How does a binder cover exposed hydrophobic side chains when charged groups lie all around them? This site on a DUF1488 family protein from Burkholderiaceae mixes aromatic rings with many acidic residues and a few basic ones, and a nanobody must accommodate them all. Every structure and binding outcome here is a computed prediction, not a laboratory measurement.

Target sequence: MIMFDGVIVAAEWFDEKRYGEYRGNGMTPQQAQAWVNAVELTEIFQGISLEKAKEFAYFIARLWDEAIKQNFPDEVTRASVVLEADLGEVFVTIGEFSD

Starting nanobody: QVQLQESGGGLVQPGGSLRLSCAASGFTSSISFLNWVRQAPGEGREWVSSITVSGGYTYYADSVKGRFTIARDNVKNTLYLLMDSLKSDDTAVYYCARSAPLVYDDLSGVKSWGQGTQVTVSS

The two are predicted to dock like this:
């Protein structure tokens, strides 16, 4: 995890070009953070059950929250789990989607 | 189930305009992109434009910037593509598509496809 543009991004997955495209199109850093950090567990682990994907997503979110607390103690940002259960889609990100 | 149904295609002269519609339902996630993708005869599929379900942020291929407009009616759950200044190169089957938070110009992330609507630009 690193600090970029005042927000936490997952260094292993961070696509700076895509972040810049989100920002250039009017997203705030907080909005772009959630989009650029998002990982779909049901895409990565094809065939995983929805229940197991949810358990894994919450486990990853807790690991990320602990890493955030350790590396960025002044930040209030946390990991989030996003569910589209009717479609069998499970995501984890750093930050939260907002309208 | 995600349901995507395009309409509004047809025959138009060069310089003309069309509006495509896509009835898009069966999902509630705010992290989706809705996309227009086209396929010309004998060609692969080409990304045209995208809009985020949350926030309504729009993206365009360079080949259509300034001529095409993507829009979404959240009340009707309808995606639009307003096409102006049409050229013969715009002749294609146009597909409505849903993708999750992946590269918007990379079709490997498409989760659901519509059936397509034919647009023909010919004098």
């Amino acid at each position: 995890m690193i600090m970029f543009d005042g927000v936490i991004v997952a260094a292993e997955w961070f696509d700076e070009k895509r972040y810049g495209e989100y920002r250039g199109n009017g997203m705030t850093p907080q909005q772009a953070q959630a989009w650029v950090n998002a990982v779909e567990l049901t895409e990565i682990f094809q065939g995983i059950s929805l229940e197991k994907a949810k358990e894994f997503a919450y486990f990853i979110a807790r690991l990320w929250d602990e890493a955030i607390k350790q590396n960025f103690p002044d930040e209030v940002t946390r990991a989030s789990v996003v569910l589209e259960a009717d479609l069998g889609e499970v995501f984890v990100t750093i930050g939260e989607f907002s309208d | 189930q995600v349901q995507l149904q395009e309409s509004g295609g047809g025959l138009v002269q060069p310089g003309g305009s069309l509006r495509l519609s896509c009835a898009a339902s069966g999902f509630t996630s705010s992290i989706s992109f809705l996309n227009w993708v086209r396929q010309a005869p004998g060609e692969g599929r080409e990304w045209v434009s995208s809009i985020t379900v949350s926030g309504g942020y729009t993206y365009y291929a360079d080949s259509v910037k300034g001529r095409f407009t993507i829009a979404r009616d959240n009340v009707k759950n309808t995606l639009y593509l307003l096409m102006d200044s049409l050229k013969s190169d715009d002749t294609a089957v146009y597909y409505c598509a849903r993708s999750a938070p992946l590269v918007y110009d990379d079709l490997s992330g498409v989760k659901s496809w519509g059936q397509g609507t034919q647009v023909t630009v010919s004098s």

Numbering is sequential along each chain, not by an antibody scheme. Mutated residues belong to the binder, and the partners they touch belong to the target. Each step modifies the template, the best design so far, and its mutations carry forward only where stated.

Problem: In CDR2, Tyr57 rests on the target's Gly26 and Met27 and hydrogen-bonds to Gln31. In CDR3, Arg98 forms a salt bridge with Glu89. What does Tyr57Gln/Arg98Tyr do?

Solution: The predicted effect is strongly negative. The variant cannot be placed reliably, so its contacts are unknown. Losing the charge pair is a plausible cause.

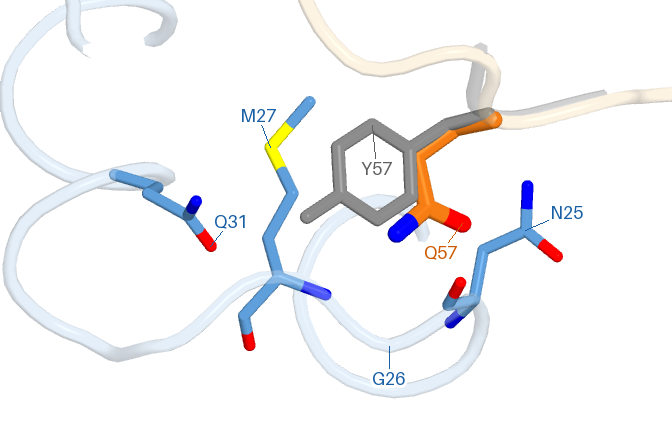
Tyr57Gln overlaid on the template's pose near Asn25, Gly26, Met27 and Gln31, with the old side chain gray, the new orange and target residues blue. In every panel, a dashed line is a polar contact in that particular model; the text counts only contacts that most of the models share.

Problem: Phe27 in CDR1 grazes Glu84 and Leu87. How does Phe27Tyr/Tyr57Thr fare, again replacing the ring on target Met27?

Solution: The score is essentially unchanged. Tyr27 leans on Leu87, while Thr57 hardly reaches Gln31. The ring at 57 seems dispensable, unless Tyr27 compensates.

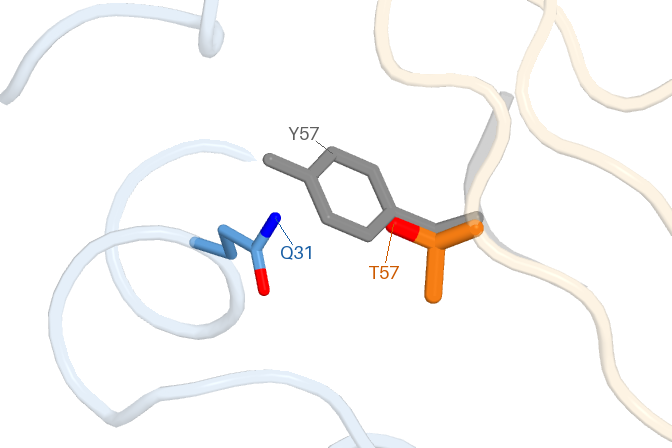
Tyr57Thr beside target Gln31, with the old binder overlaid on the new pose.

Problem: In CDR1, Ser29 makes a backbone hydrogen bond to Glu84, and Ser30 skims Trp35 and Phe97. In CDR2, Tyr59 lies against Tyr22 and Asn25. What follows from Ser29Gly/Ser30Arg/Tyr59Ile?

Solution: The variant is superior by the score and becomes the template. Arg30 takes over the backbone bond to Glu84, and Ile59 keeps the Asn25 contact. Flexible glycine may help the loop settle, though no mutation is isolated.

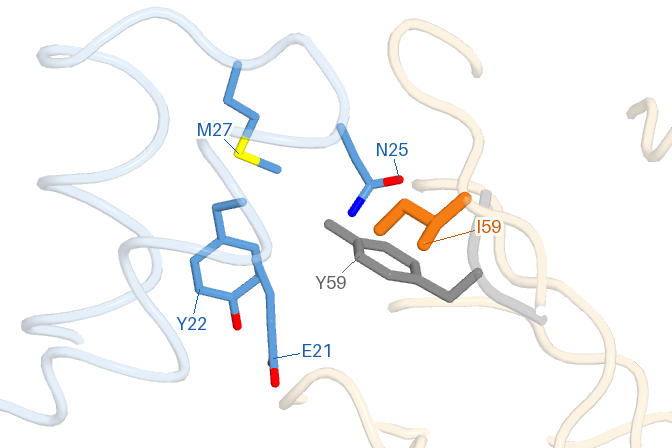
Tyr59Ile among target Glu21, Tyr22, Asn25 and Met27.

Problem: Ser32 in CDR1 only brushes Trp35, as Thr58 in CDR2 does Asn25. What comes of Ser32Val/Thr58Tyr?

Solution: The predicted effect is negative. Neither replacement engages further, and binder Lys111 loses its salt bridge to Glu43. The added bulk apparently buys no packing.

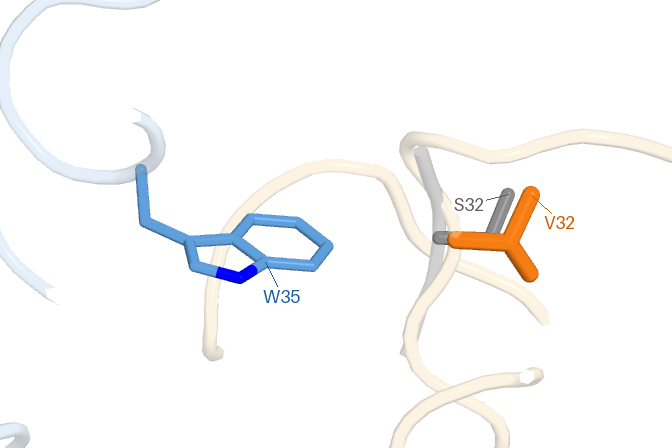
Ser32Val beside target Trp35.

Problem: Ile31 in CDR1 contacts Glu84 and the hydrophobic patch of Trp35, Val82, Phe91 and Phe97. Pro101 in CDR3 scarcely meets Arg18 and Tyr22. What about Ile31Val/Pro101Lys?

Solution: The predicted effect is positive, and both mutations are kept. Val31 still covers the patch, Lys101 pairs with Glu43 in place of binder Lys111, and binder Arg30 gains a salt bridge to Asp99. Better charge pairing may contribute.

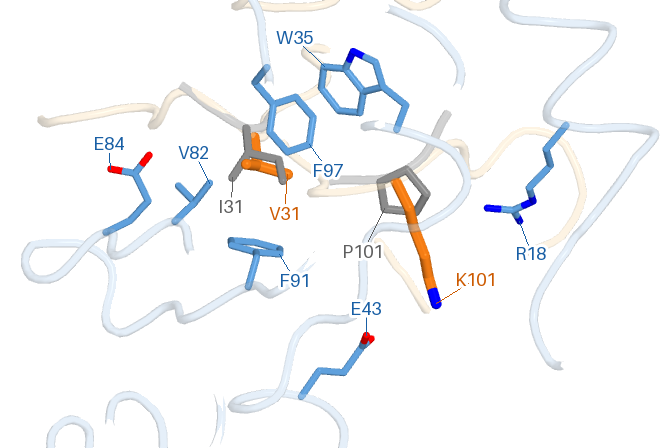
Ile31Val/Pro101Lys with target Arg18, Trp35, Glu43, Val82, Phe91 and Phe97.

Problem: With Val31 on the patch and Lys101 paired with Glu43, what does Val31Asn/Lys101Pro do?

Solution: By the score, it is far inferior. Asn31 loses Trp35 and Val82, Pro101 trades the salt bridge for packing, and binder Asp105 approaches the like-charged Glu21. Repulsion and a polar amide on a greasy surface could both cost something.

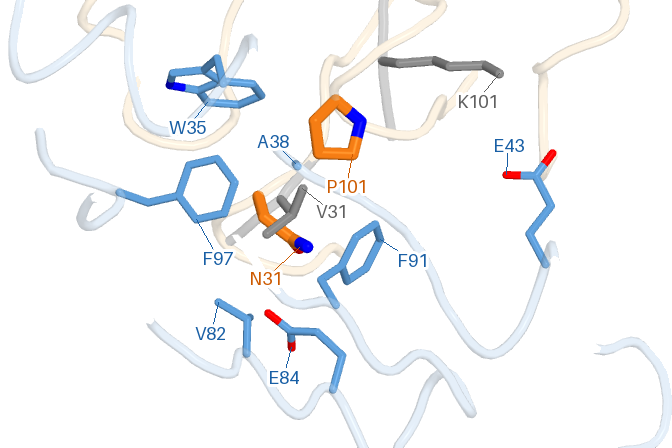
Val31Asn/Lys101Pro with target Trp35, Ala38, Glu43, Val82, Phe91 and Phe97.

Problem: Ile59 touches Asn25, and Lys101 bridges to Glu43. How does the double reversion Ile59Tyr/Lys101Pro compare?

Solution: Its predicted effect is negative. Tyr59 regains Tyr22, but Pro101 makes little contact and binder Arg30 releases Asp99. The two lost salt bridges may outweigh the recovered packing.

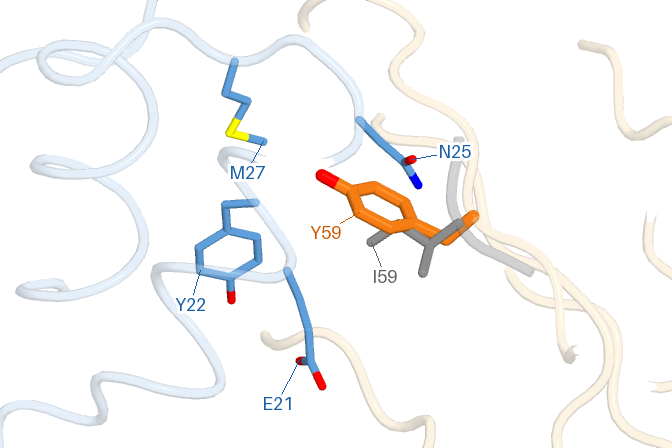
Ile59Tyr near target Glu21, Tyr22, Asn25 and Met27.

Problem: Arg30 holds Glu84 and Asp99, next to Val31 on the patch. What happens with Arg30Phe/Val31Tyr?

Solution: The design is inferior by the score. Phe30 rests on Asp99 without matching its charge, and Tyr31 meets Glu84 but loses Trp35 and Phe91. Either change could be responsible.

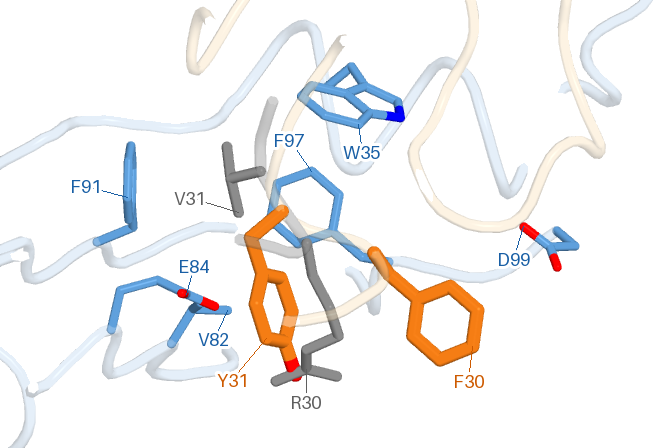
Arg30Phe/Val31Tyr with target Trp35, Val82, Glu84, Phe91, Phe97 and Asp99.

Problem: In CDR3, Lys101 pairs with Glu43, and Tyr104 lies on the helical residues Lys17 and Glu21. What does Lys101Ser/Tyr104Asp change?

Solution: The predicted effect is neutral. Ser101 gives up Glu43, while Asp104 replaces binder Asp105 as the partner of Arg18. The Glu43 bridge therefore appears nonessential.

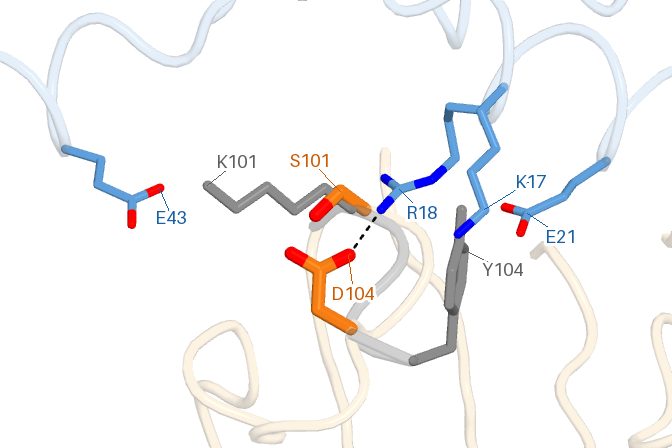
Lys101Ser/Tyr104Asp with target Lys17, Arg18, Glu21 and Glu43.

Problem: Val31 sits on the patch, and Ser32 just reaches Trp35. How does Val31Phe/Ser32Trp fare?

Solution: The score marks it as inferior. Phe31 gains a backbone bond to Glu84 but loses Trp35 and Phe91, and Trp32 makes only glancing contacts. The large rings probably fit this loop poorly.

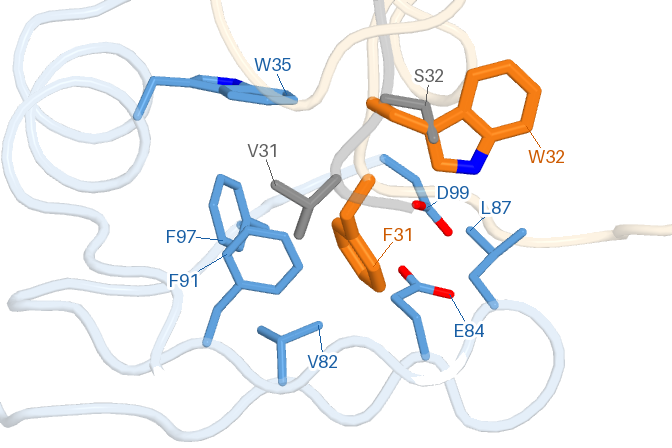
Val31Phe/Ser32Trp with target Trp35, Val82, Glu84, Leu87, Phe91 and Phe97.

Problem: Ala100 in CDR3 touches Phe91, while Tyr104 rests on Lys17 and Glu21. What results from Ala100Val/Tyr104Lys?

Solution: The predicted effect is positive, and this becomes the template. Val100 stays on Phe91, Lys104 forms a salt bridge with Glu21, and binder Asp105 switches from Arg18 to Lys17. Complementing both charges on the helix may help, as may valine's extra nonpolar surface.

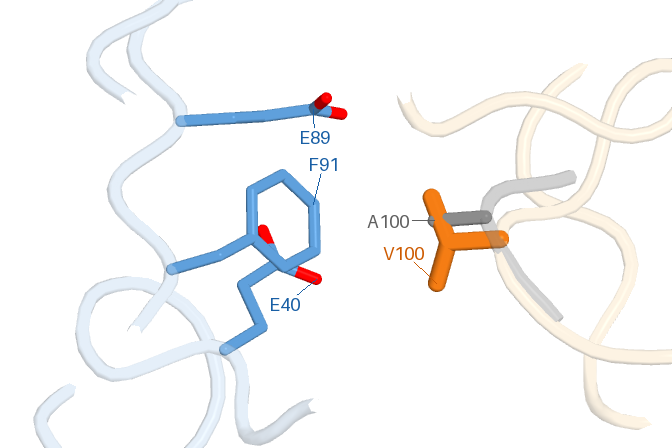
Ala100Val near target Glu40, Glu89 and Phe91.

Problem: Phe27 now lies against Asp86, and Ser32 remains at the edge of Trp35. What does Phe27His/Ser32Ile do?

Solution: It is far inferior by the score. His27 hydrogen-bonds to Glu84 and touches Leu87, while Ile32 stays peripheral. These contacts do not explain so large a drop.

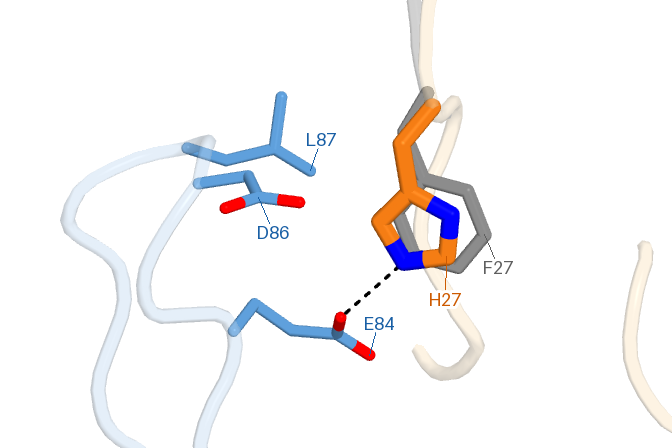
Phe27His near target Glu84, Asp86 and Leu87.

Problem: Val31 now covers Val82, Phe91 and Phe97. Ser54 in CDR2 touches Phe97 and hydrogen-bonds to Ser98. What about Val31Trp/Ser54Thr?

Solution: A negative effect is predicted. Trp31 reaches further, to Ala34, Trp35 and Ala38, but Thr54 loses the bonds to Ser98. Wider coverage may not repay crowding or lost polar contacts.

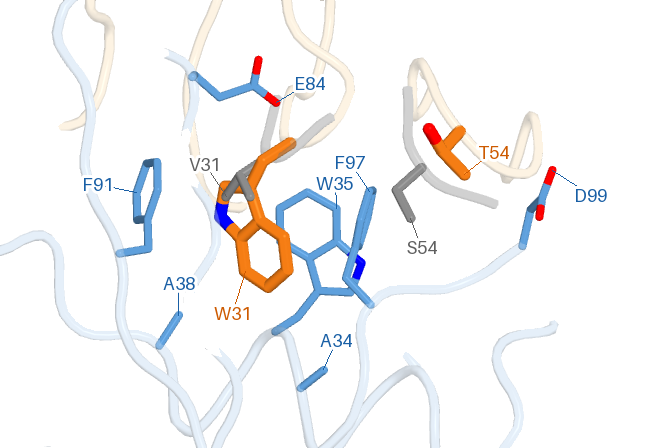
Val31Trp/Ser54Thr with target Ala34, Trp35, Ala38, Phe91, Phe97 and Asp99.

Problem: Ser32 grazes Trp35, and Ile59 leans on Asn25. How does Ser32Lys/Ile59Gly compare?

Solution: It scores about level with the template. Lys32 pairs with Glu84 and touches Leu87, but Gly59 nearly leaves Asn25 and binder Arg30 loses Asp99. Gains and losses seem to cancel.

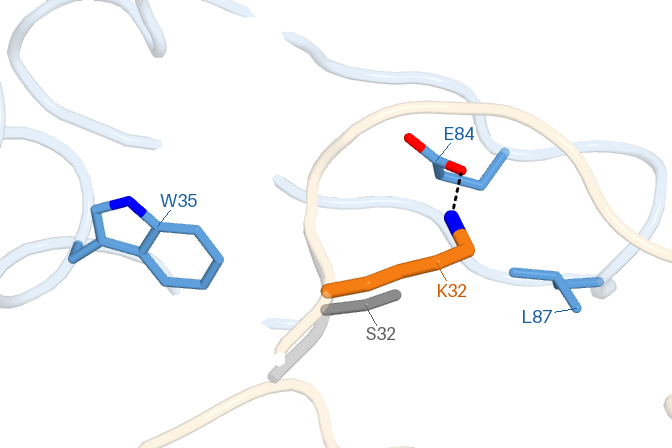
Ser32Lys near target Trp35, Glu84 and Leu87.

Problem: Val31 occupies the patch, Thr52 in CDR2 touches Trp35, and Leu102 in CDR3 lies on Glu21 and Tyr22. What follows from Val31Met/Thr52Phe/Leu102Gln?

Solution: The predicted effect is sharply negative. Met31 keeps valine's partners, Phe52 adds Tyr22 and Met27, and Gln102 hydrogen-bonds to Glu21. The contacts offer no clear cause, though overpacking is possible.

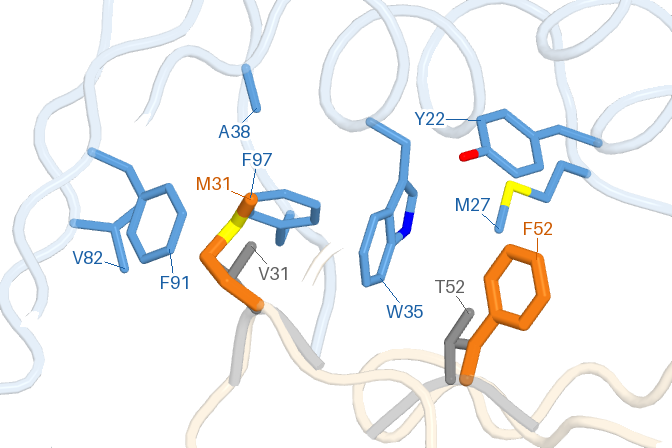
Val31Met/Thr52Phe with target Tyr22, Met27, Trp35, Val82, Phe91 and Phe97.

Problem: Arg30 links Glu84 and Asp99, and Ile59 touches Asn25. What does Arg30Ser/Ile59Tyr do?

Solution: The variant is inferior by the score. Ser30 hydrogen-bonds to Glu84, and Tyr59 recovers Tyr22. Serine cannot form the Asp99 salt bridge, which may be part of the cost.

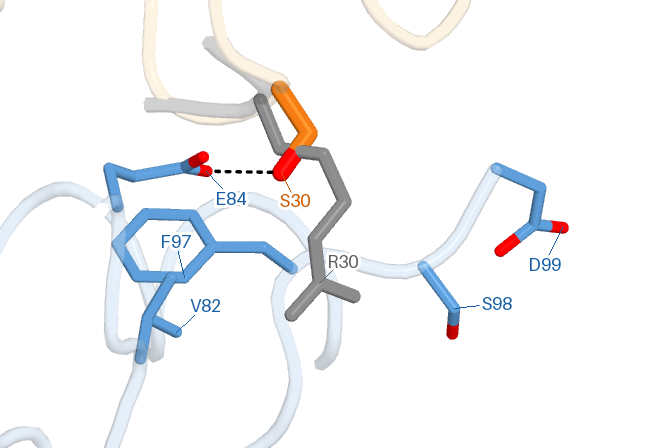
Arg30Ser near target Glu84, Phe97, Ser98 and Asp99.

Problem: Arg30 has those same partners, while Tyr57 contacts Met27 and Gln31. What comes of Arg30His/Tyr57Glu?

Solution: The prediction hardly moves. His30 keeps the Glu84 bond, rests on Asp99 and hydrogen-bonds to the Ser98 backbone, perhaps making up for the salt bridge. Glu57 still touches Met27.

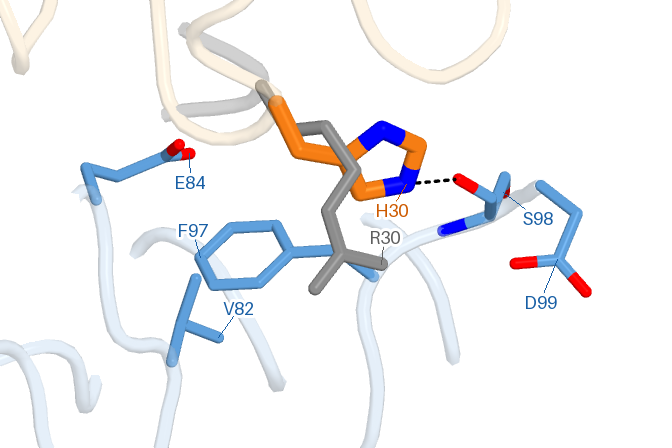
Arg30His near target Glu84, Phe97, Ser98 and Asp99.

Problem: Gly55 in CDR2 bonds through its backbone to Ser98, and Val100 sits on Phe91. How does Gly55Gln/Val100Leu fare?

Solution: A large negative effect is predicted. Gln55 bonds to Trp35 instead, and Leu100 extends to Glu40. The turn may need glycine, or leucine may sit poorly against a carboxylate.

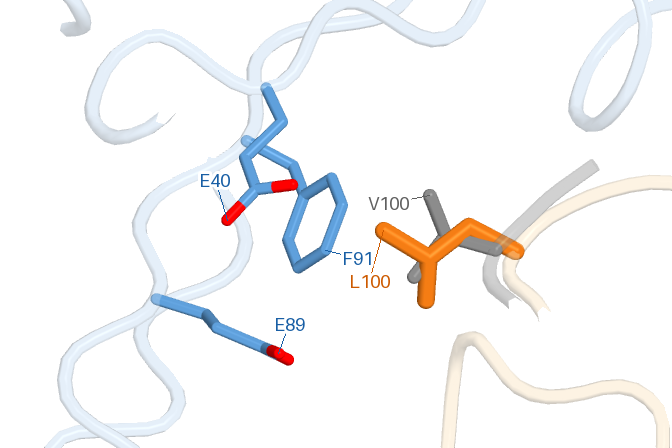
Val100Leu near target Glu40, Glu89 and Phe91.

Problem: Val31 covers the patch, Ile59 meets Asn25, and Val100 touches Phe91. What does Val31Asn/Ile59Tyr/Val100His do?

Solution: The predicted effect is roughly nil. Asn31 loses Val82, Tyr59 stays on Asn25, and His100 keeps Phe91 while hydrogen-bonding to Glu89. New backbone bonds from binder Thr58 and Leu102 may also compensate, so asparagine at 31 is tolerable in some settings.

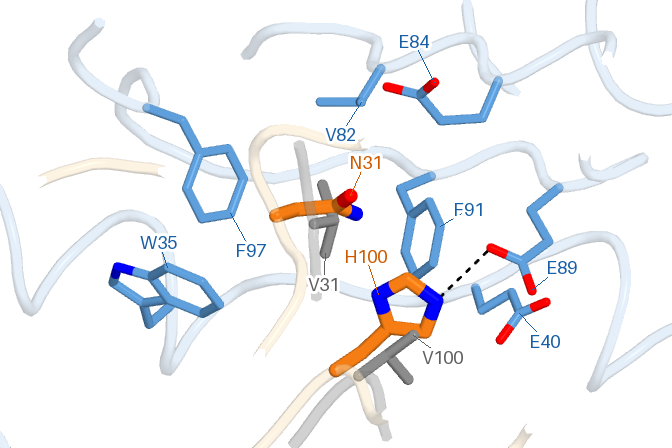
Val31Asn/Val100His with target Trp35, Val82, Glu89, Phe91 and Phe97.

The best design carries Ser29Gly/Ser30Arg/Ile31Val/Tyr59Ile/Ala100Val/Pro101Lys/Tyr104Lys. It is far superior to the start by the score, and its interface is modelled with moderate confidence.

Final sequence: QVQLQESGGGLVQPGGSLRLSCAASGFTGRVSFLNWVRQAPGEGREWVSSITVSGGYTIYADSVKGRFTIARDNVKNTLYLLMDSLKSDDTAVYYCARSVKLVKDDLSGVKSWGQGTQVTVSS

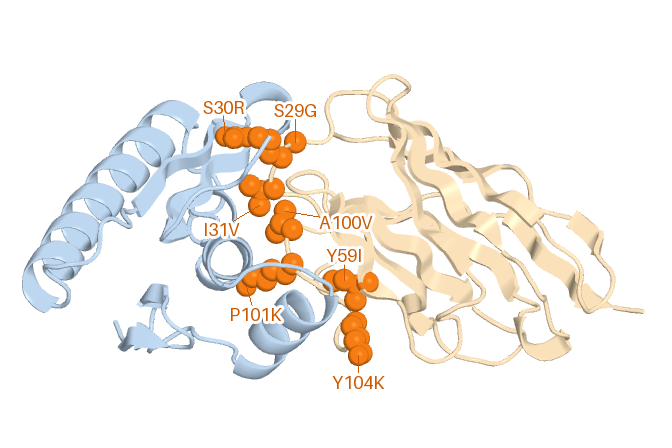
The final complex, with the target pale blue, the binder pale orange and side chains that differ from the start as orange spheres.

What does this target want from a binder? Because mutations always come in groups, each preference is an inference. The predictions favor compact nonpolar side chains at the center: binder Val31 on Val82, Phe91 and Phe97, and Val100 on Phe91. The binder's unchanged Phe33, Thr52 and Leu102 together cover Trp35 and Tyr22.

Around that core, they favor complementary charges, with binder Arg30 facing Asp99, Arg98 facing Glu89, Lys104 facing Glu21, Asp105 facing Lys17, and Lys111 facing Glu40 and Glu89. They also favor keeping the small Ser54 and Gly55, which hydrogen-bond to target Ser98. Binder position 57 appears more permissive, and histidine can serve at 30. The role of Lys101 is uncertain, since it ends up near the target's like-charged Arg18.

The predictions argue against aromatic rings at binder position 31, hydrophobic bulk at 32, enlarging 52, 54 or 55, and removing the charge at 98. Here a close fit with matched charges tends to score better than a bigger side chain that touches more.